User: The target is a MerR family transcriptional regulator from Verrucomicrobiaceae.

Target sequence: MSRSTESLSISPAATGADEIFDLDAAAELSGMHPEMILEFCRAHVVALRHQEDSPQFDNRGIHRLRLIETLRHDRGMSLRSIRFVVELMERLDTAETELRTLRERVR

Starting Fv, numbered sequentially along each chain: VH: QVKLVESGGGVVQPGRSLRLSCEASGFTFSDYPMHWVRQAPGKGLEWVAVILILLGTKYYADSVKGRFTISRDNSKNTVFMQMDSLRAEDTAVYYCHRGPYWDKYANDYWGQGTLVTVSS VL: DIQMTQSPSTLSASVGDRVTITCRASQSIRKYLAWYQQKAGKAPKLLIYKASSLQSGVPSRFSGSGSETDFTLTISSLQPDDVATYYCQQDLIHRRTFGQGTKVEIK

Modelled complex:
């Protein structure tokens, strides 16, 4: 077998329902002022679906915003610490995806 | 329990400098952009500057750009404004302001203000 | 910069009167408008945020309406305690510019 490294790192996590949220909807769903959401986007903590002129978010983006608010409000974490945790969670998700892909190849 | 306390105001001659401080308590200071707003005697409110939180980006009103510098020290829960090359039109009460950024109501707080008078 | 224009500059009314103050933004700010009350010698106090949301502890005789560029603060029945100067402020972007103010007086 000669599967590319990109093939091994790909993990479809998206749901079948690709609902799109504008900035106002994202603010209502997350409990954040739009300016804070945009600050997270500029800091690359939350990914935009489209260009900054018309910011849009998918379900993954909304879940990320809600996670940030949960960590901040419920656990009292600073935003600096939340950025670090989000980066670690992304690295963990990548590693778990690679492990699952390797296990499938062995079977 | 949120409290903002400004200090550092006073009477100075034109062309001199002052440094304002605003000490915060009762909230997670590092979670909030912080603003300075001023009010000249008998006049309306004028937004002056803001410092953001993730990238430390700063914005200034055109009337003070190049002369005023906003900064913050999260370890001291303090926002500063260095005011250089002061002019008579900079005479005002300077307020430290934290606006609503999270969906908790009652997130708008002002200090008592500190008076800066620029005259001979 | 987004410029905010208030009208009128001064308003004189009797106790019990309905009072209306208007604010126009130089470009769309969607619903991100705040109304502040400032009494002589005091720091400003938030009344209304997001154009129409009443801040906790603010009497229900205060209400806000509008969107995009045209906004209104209404006091349904003016009380002596409402003698103050009122400011609108755009709250869409970090440059939180204010209107020039409306002084409300009792006849």
């Amino acid at each position: 077998m000669s599967r590319s490294t990109e093939s091994l790192s790909i993990s479809p996590a998206a749901t079948g329902a690709d609902e799109i949220f504008d900035l106002d909807a994202a603010a209502e769903l997350s409990g954040m002022h739009p300016e804070m959401i945009l600050e997270f986007c500029r800091a690359h903590v939350v990914a935009l679906r489209h260009q900054e002129d018309s910011p849009q978010f998918d379900n993954r983006g909304i879940h990320r915003l809600r996670l940030i608010e949960t960590l901040r409000h419920d656990r009292g974490m600073s935003l600096r610490s939340i950025r670090f945790v989000v980066e670690l969670m992304e690295r963990l998700d990548t590693a778990e995806t690679e492990l699952r892909t390797l296990r499938e190849r062995v079977r | 329990q949120v409290k903002l306390v400004e200090s550092g105001g006073g009477v100075v001659q034109p062309g001199r400098s002052l440094r304002l401080s605003c000490e915060a308590s009762g909230f997670t200071f590092s979670d909030y952009p912080m603003h300075w707003v001023r009010q000249a005697p008998g006049k309306g409110l004028e937004w002056v500057a803001v410092i953001l939180i993730l990238l430390g980006t700063k914005y200034y009103a055109d009337s003070v750009k190049g002369r005023f510098t906003i900064s913050r020290d999260n370890s001291k829960n303090t926002v500063f404004m260095q005011m250089d090359s002061l002019r008579a039109e900079d005479t005002a009460v300077y307020y430290c302001h934290r606006g609503p950024y999270w969906d908790k109501y009652a997130n708008d707080y002002w200090g008592q203000g500190t008076l800066v008078t620029v005259s001979s | 910069d987004i410029q905010m224009t208030q009208s009128p500059s001064t308003l004189s009314a009797s106790v019990g009167d309905r009072v209306t103050i208007t604010c126009r933004a130089s470009q769309s700010i969607r619903k991100y408008l705040a109304w502040y009350q400032q009494k002589a010698g005091k720091a400003p106090k938030l009344l209304i945020y997001k154009a129409s949301s009443l801040q906790s502890g603010v009497p229900s005789r205060f209400s806000g309406s509008g969107s995009e560029t045209d906004f209104t603060l209404t006091i349904s029945s003016l009380q002596p305690d409402d003698v103050a100067t009122y400011y609108c402020q755009q709250d869409l972007i970090h440059r939180r510019t204010f209107g020039q103010g409306t002084k409300v007086e009792i006849k």

Every structure and binding outcome here is a computed prediction, with nothing measured.

The first round combines VH p.Ile53Phe, p.Leu55Phe, p.Trp102Ala and p.Asp103Val. On the target, VH Ile53 touches Met36 and Leu79; VH Leu55 touches Glu39, Arg42 and Ala43; VH Trp102 touches Met32, Met36, Phe40, Arg72 and Leu79; and VH Asp103 touches Gly31. What happens?

Reply: The set is predicted to destabilize the complex. VH Val103 gains a backbone hydrogen bond with target Gly31, but VH Phe55 loses one to Glu39, and VH Ala102 only grazes the target. Removing the indole from a largely hydrophobic patch is a likely cost, though no swap is isolated.

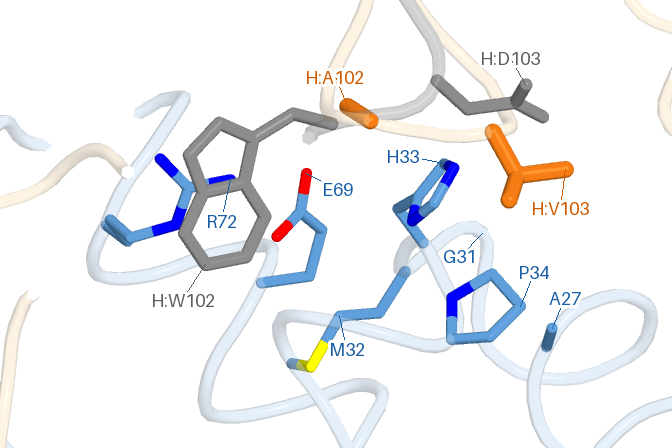
VH p.Trp102Ala and p.Asp103Val near target Gly31, Met32, His33 and Arg72, with old side chains gray, new ones orange and target residues blue. Each close-up shows one of several predicted models, with close polar atoms joined by dashes; the text goes by what most predictions agree on, which may be fewer bonds.

User: What about VL p.Tyr32Asn? The tyrosine hydrogen-bonds to target Asp24 and lies against it and Pro34.

Reply: It scores below the running best, still the starting design, and yields no reliable pose. Asparagine can donate a hydrogen bond but probably lacks the ring's reach and packing surface.

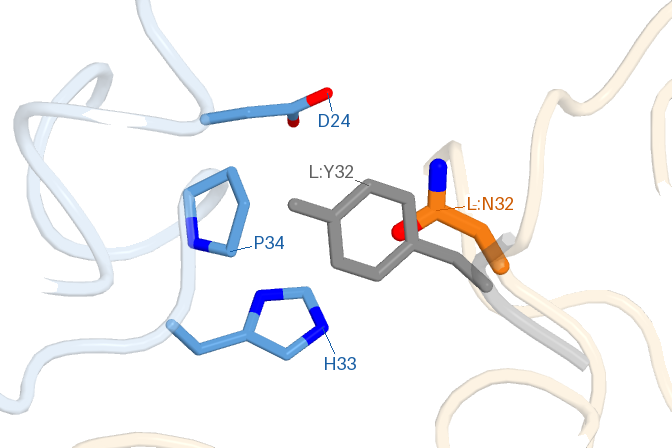
VL p.Tyr32Asn, overlaid on the earlier pose, with target Asp24, His33 and Pro34.

User: Next come VH p.Asp31Leu, p.Tyr32Arg and p.Asp103Leu, with VL p.Tyr32Arg. The old VH residues respectively touch target Leu79, graze Arg72 and touch Gly31, while the VL tyrosine holds Asp24 and Pro34.

Reply: Together they are predicted to destabilize the complex, leaving its arrangement uncertain. Losing VL Tyr32 may be enough to explain that.

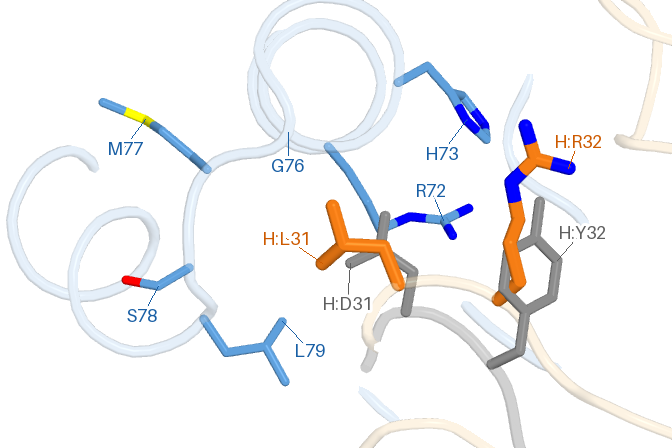
VH p.Asp31Leu and p.Tyr32Arg near target Arg72, Ser78 and Leu79.

User: And VL p.Tyr32Lys alone, replacing the ring against target Asp24 and Pro34?

Reply: This scores below the running best, again without a dependable pose. Lysine could pair with the aspartate, but charge apparently cannot replace a flat ring against proline.

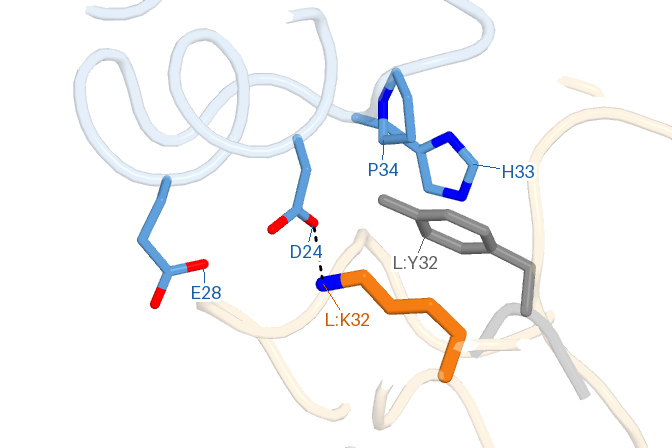
VL p.Tyr32Lys with target Asp24, Glu28 and Pro34.

User: How does VH p.Tyr32Ser fare? This tyrosine only brushes target Arg72.

Reply: It scores about level with the running best and is not kept. The serine makes no lasting contact, and packing around target Glu35 shifts. This ring seems to contribute little.

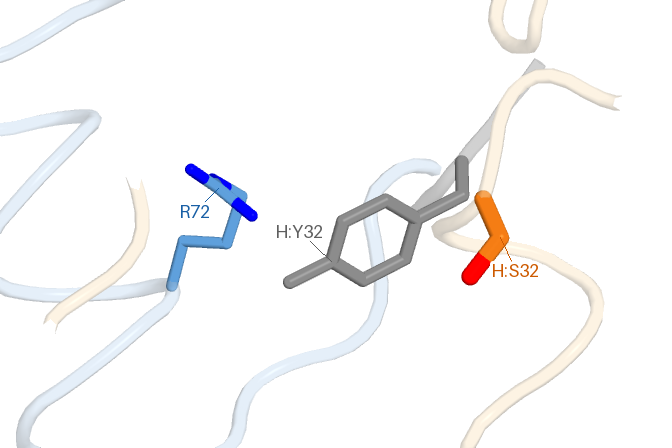
VH p.Tyr32Ser with target Arg72.

User: Now take VH p.Leu52Phe, p.Tyr105Asp and p.Asn107Ser, plus VL p.Tyr32Val. VH Leu52 rests on target Glu39, the other two VH residues lack stable contacts, and VL Tyr32 meets Asp24 and Pro34.

Reply: The combination is predicted to destabilize the complex, and no trustworthy pose emerges. Losing the VL ring is again a plausible cause, so the VH swaps cannot be judged individually.

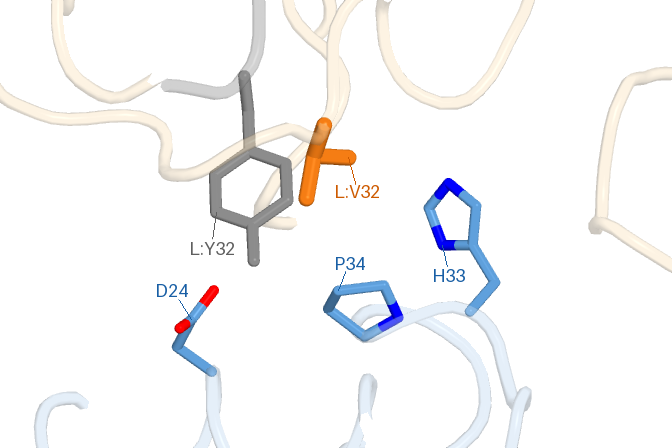
VL p.Tyr32Val with target Asp24, His33 and Pro34.

User: What does VH p.Ile53His do? The isoleucine sits against target Met36 and Leu79.

Reply: The variant scores below the running best and cannot be placed confidently. A polar imidazole probably suits those greasy neighbours poorly.

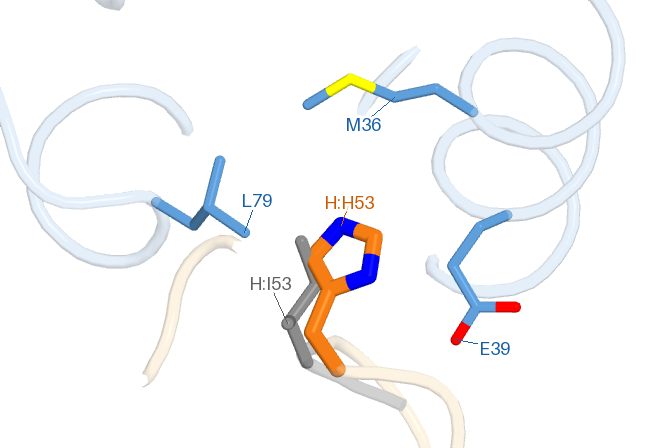
VH p.Ile53His with target Met36, Glu39 and Leu79.

User: And VH p.Asp103Tyr, where the aspartate touches only target Gly31?

Reply: This swap is predicted to stabilize the complex and becomes the running best. The tyrosine covers target Gly31, Met32 and His33 and forms a backbone-to-backbone hydrogen bond with Gly31. A broad, neutral ring likely fits this loop better than a short acid.

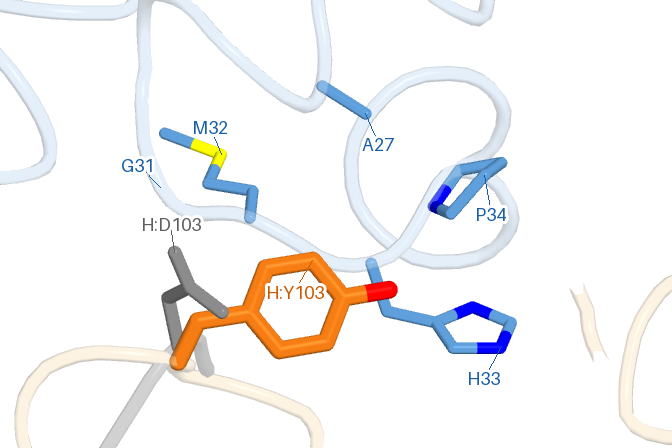
VH p.Asp103Tyr with target Gly31, Met32 and His33.

User: The next round is VH p.Tyr105Asp. In the running best, this tyrosine packs against target His73 and hydrogen-bonds to it.

Reply: It scores above the running best and is carried forward. The aspartate trades His73 for a salt bridge with target Arg72, and that charge pairing probably outweighs the lost contact. The same swap appeared in an earlier losing set, which shows how companions can mask a gain.

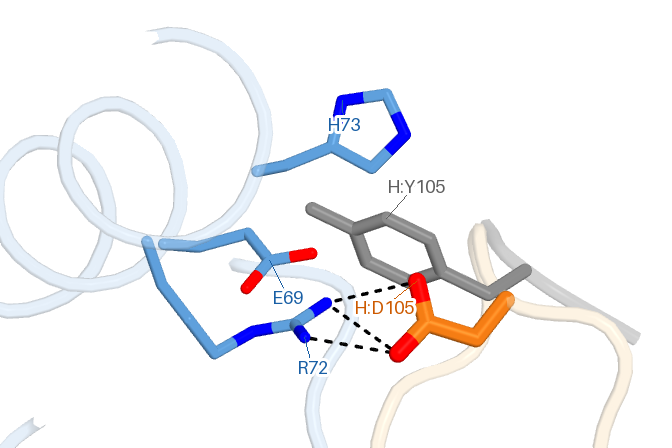
VH p.Tyr105Asp with target Glu69, Arg72 and His73.

User: What about VH p.Asp31Asn, p.Ile53Ala, p.Leu54Val and p.Gly56Lys? VH Asp31 now touches target Leu79 and hydrogen-bonds to its backbone. VH Ile53 meets Met36 and Leu79, VH Leu54 meets Glu39, Phe40 and Ala43, and VH Gly56 has no stable contact.

Reply: The group is predicted to stabilize the complex, so all four enter the running best. VH Asn31 hydrogen-bonds to the target backbone at both Met77 and Leu79, perhaps because an amide can donate as well as accept. Target Glu39 gains hydrogen bonds from the VH Val54 backbone and from VH Thr57, while VH Ala53 and Lys56 make only glancing contact. No single swap can take the credit.

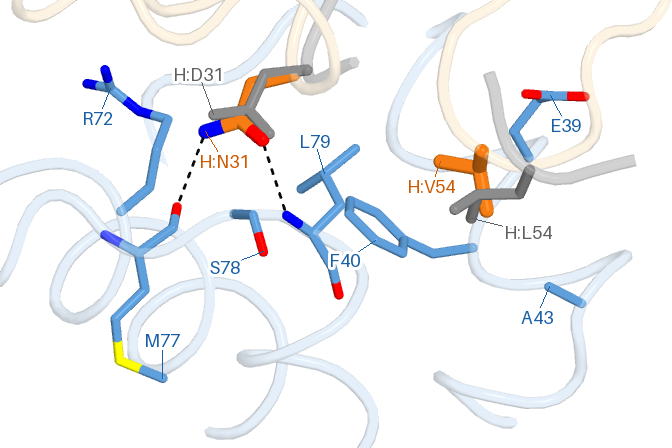
VH p.Leu54Val and p.Asp31Asn with target Glu39, Phe40, Met77 and Leu79.

User: Next are VH p.Leu55Gly, p.Thr57Ile and p.Pro100Val, with VL p.Ile93Gly. VH Leu55 and Thr57 hydrogen-bond to target Glu39, and the leucine also covers Arg42 and Ala43. VH Pro100 grazes His33, and VL Ile93 lies on Glu35 and Leu38.

Reply: This scores far below the running best. VH Gly55 and Ile57 lose hold of the target, VL Gly93 just skims Glu35, and VH Val100 still grazes His33. Shedding both packing and hydrogen bonds along this target helix probably explains the drop.

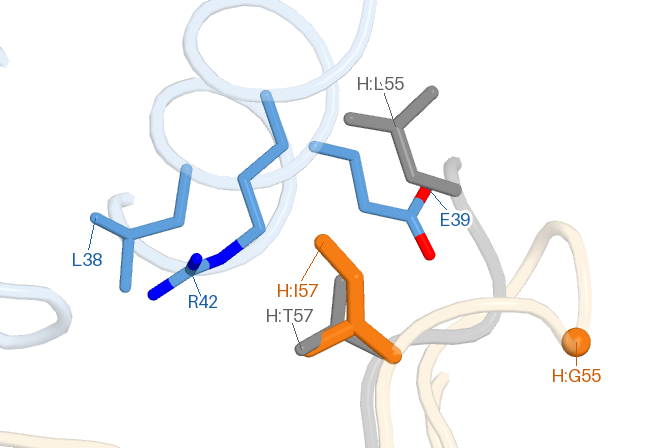
VH p.Leu55Gly and p.Thr57Ile, with the old binder overlaid on the new pose, near target Leu38, Glu39 and Arg42.

User: How about VH p.Tyr103Leu with VL p.Arg30Lys, p.Ile93Arg and p.His94Asn? VH Tyr103 covers target Gly31 through His33. VL Arg30 forms a salt bridge with Asp24, VL Ile93 touches Glu35 and Leu38, and the VL His94 backbone hydrogen-bonds to Glu35.

Reply: These swaps are predicted to destabilize the complex. VH Leu103 keeps the backbone bond with target Gly31 and touches Ala27, but leaves Met32 and His33. VL Lys30 loses the salt bridge and VL Arg93 hardly reaches Glu35, although VL Asn94 bonds to it. Several losses may be adding up.

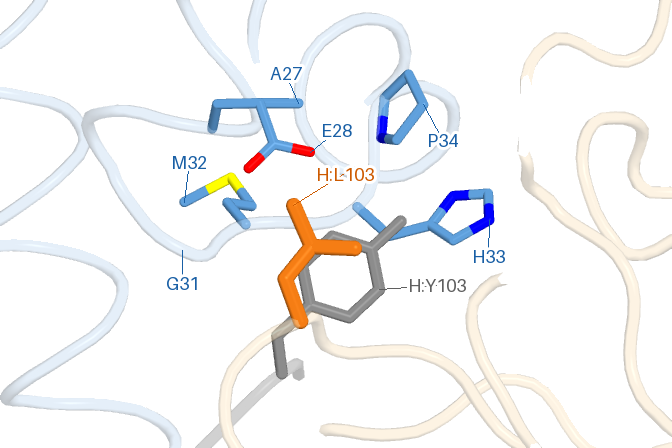
VH p.Tyr103Leu with target Ala27, Gly31, Met32 and His33.

User: Now consider VH p.Tyr32Arg, p.Leu52Gln and p.Tyr103Lys, plus VL p.Tyr32Ala. The old VH residues respectively brush target Arg72, touch Glu35 and Glu39, and cover Gly31 through His33. The VL tyrosine holds Asp24 and Pro34.

Reply: The design falls far below the running best in the scoring, with no settled pose. Removing VH Tyr103 and VL Tyr32, both favored in single swaps, is the likeliest reason.

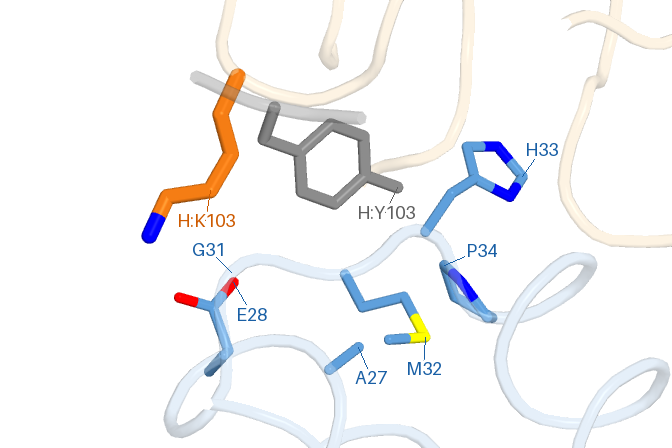
VH p.Tyr103Lys with target Gly31, Met32 and His33.

User: And VH p.Tyr32His, p.Tyr101Arg and p.Asp105Glu, with VL p.Asp91Tyr? VH Tyr32 grazes target Arg72, and VH Asp105 pairs with its charge. VH Tyr101 packs against His33 and Met36, and both it and VL Asp91 make backbone hydrogen bonds to His33.

Reply: The set is predicted to destabilize the complex severely, and its pose is unresolved. Changing two partners of target His33 may be responsible, but there are no dependable contacts to confirm that.

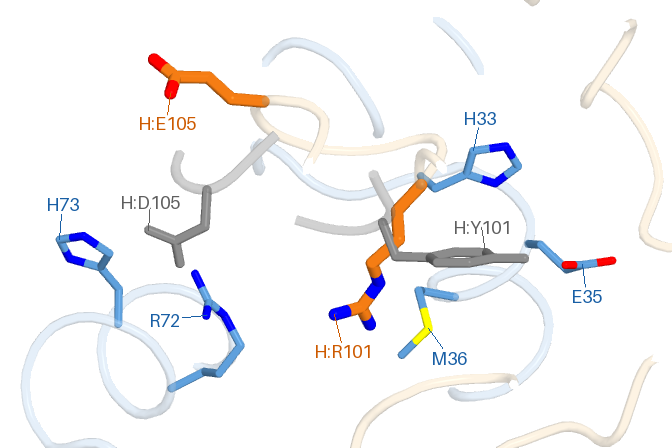
VH p.Tyr101Arg and p.Asp105Glu, overlaid on the earlier pose, with target His33, Met36 and Arg72.

User: What happens with VH p.Pro100Arg? The proline only skims target His33.

Reply: It scores roughly even with the running best and is not kept. The arginine also just skims His33. Some contacts with target Glu35 and Glu39 disappear, so the contacts alone do not explain the tie.

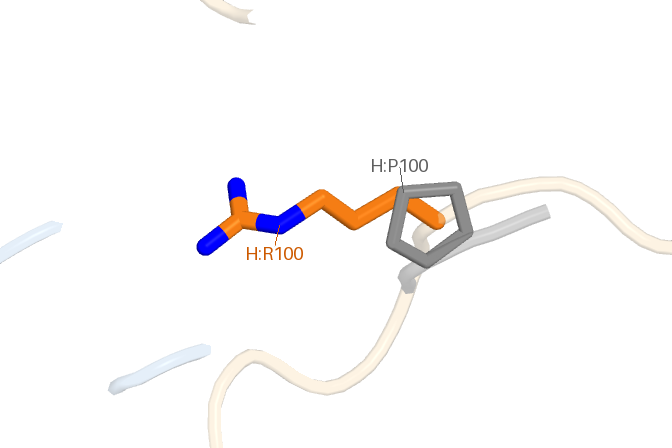
VH p.Pro100Arg, with no target residue close enough to be drawn.

User: Which design comes out best, and what does this target want?

Reply: The best carries VH p.Asp31Asn, p.Ile53Ala, p.Leu54Val, p.Gly56Lys, p.Asp103Tyr and p.Tyr105Asp, with VL unchanged. It scores far above the start, with a confidently modelled interface.

Final sequence: VH: QVKLVESGGGVVQPGRSLRLSCEASGFTFSNYPMHWVRQAPGKGLEWVAVILAVLKTKYYADSVKGRFTISRDNSKNTVFMQMDSLRAEDTAVYYCHRGPYWYKDANDYWGQGTLVTVSS VL: DIQMTQSPSTLSASVGDRVTITCRASQSIRKYLAWYQQKAGKAPKLLIYKASSLQSGVPSRFSGSGSETDFTLTISSLQPDDVATYYCQQDLIHRRTFGQGTKVEIK

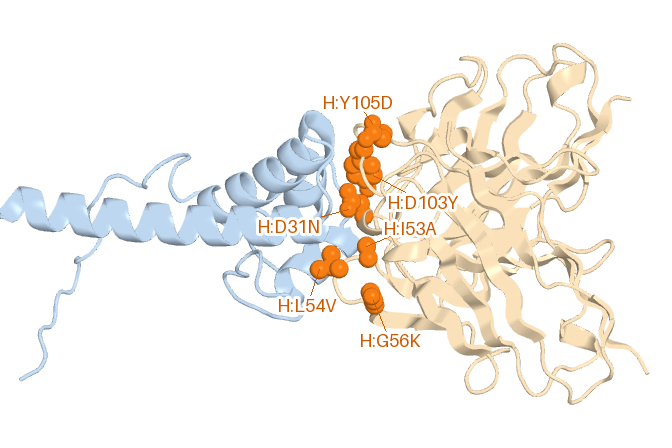
The whole final complex, with the target pale blue, the binder pale orange and side chains that differ from the start as orange spheres.

Single swaps show the predictions favoring tyrosine at VL 32 against target Asp24 and Pro34, tyrosine at VH 103 over Gly31 through His33, and aspartate at VH 105 opposite Arg72.

With less direct evidence, they favor VH Trp102 on the patch around target Met36, Phe40 and Leu79, VH Tyr101 and VL Asp91 at His33, and VH Asn31 beside the Met77 and Leu79 backbone. VH Val54, Leu55 and Thr57 supply packing and hydrogen bonds around target Glu39, and VL Ile93 packs against Leu38. Basic VL residues complement the target's acids: Arg30 with Asp24, Lys31 and Lys50 with Glu28, and Arg96 with Glu35.

VH 32 and 100 look tolerant. The predictions argue against replacing VL Tyr32, putting histidine at VH 53, or trimming the large side chains at VH 55, VH 102 and VL 93, though that last warning rests on combined swaps.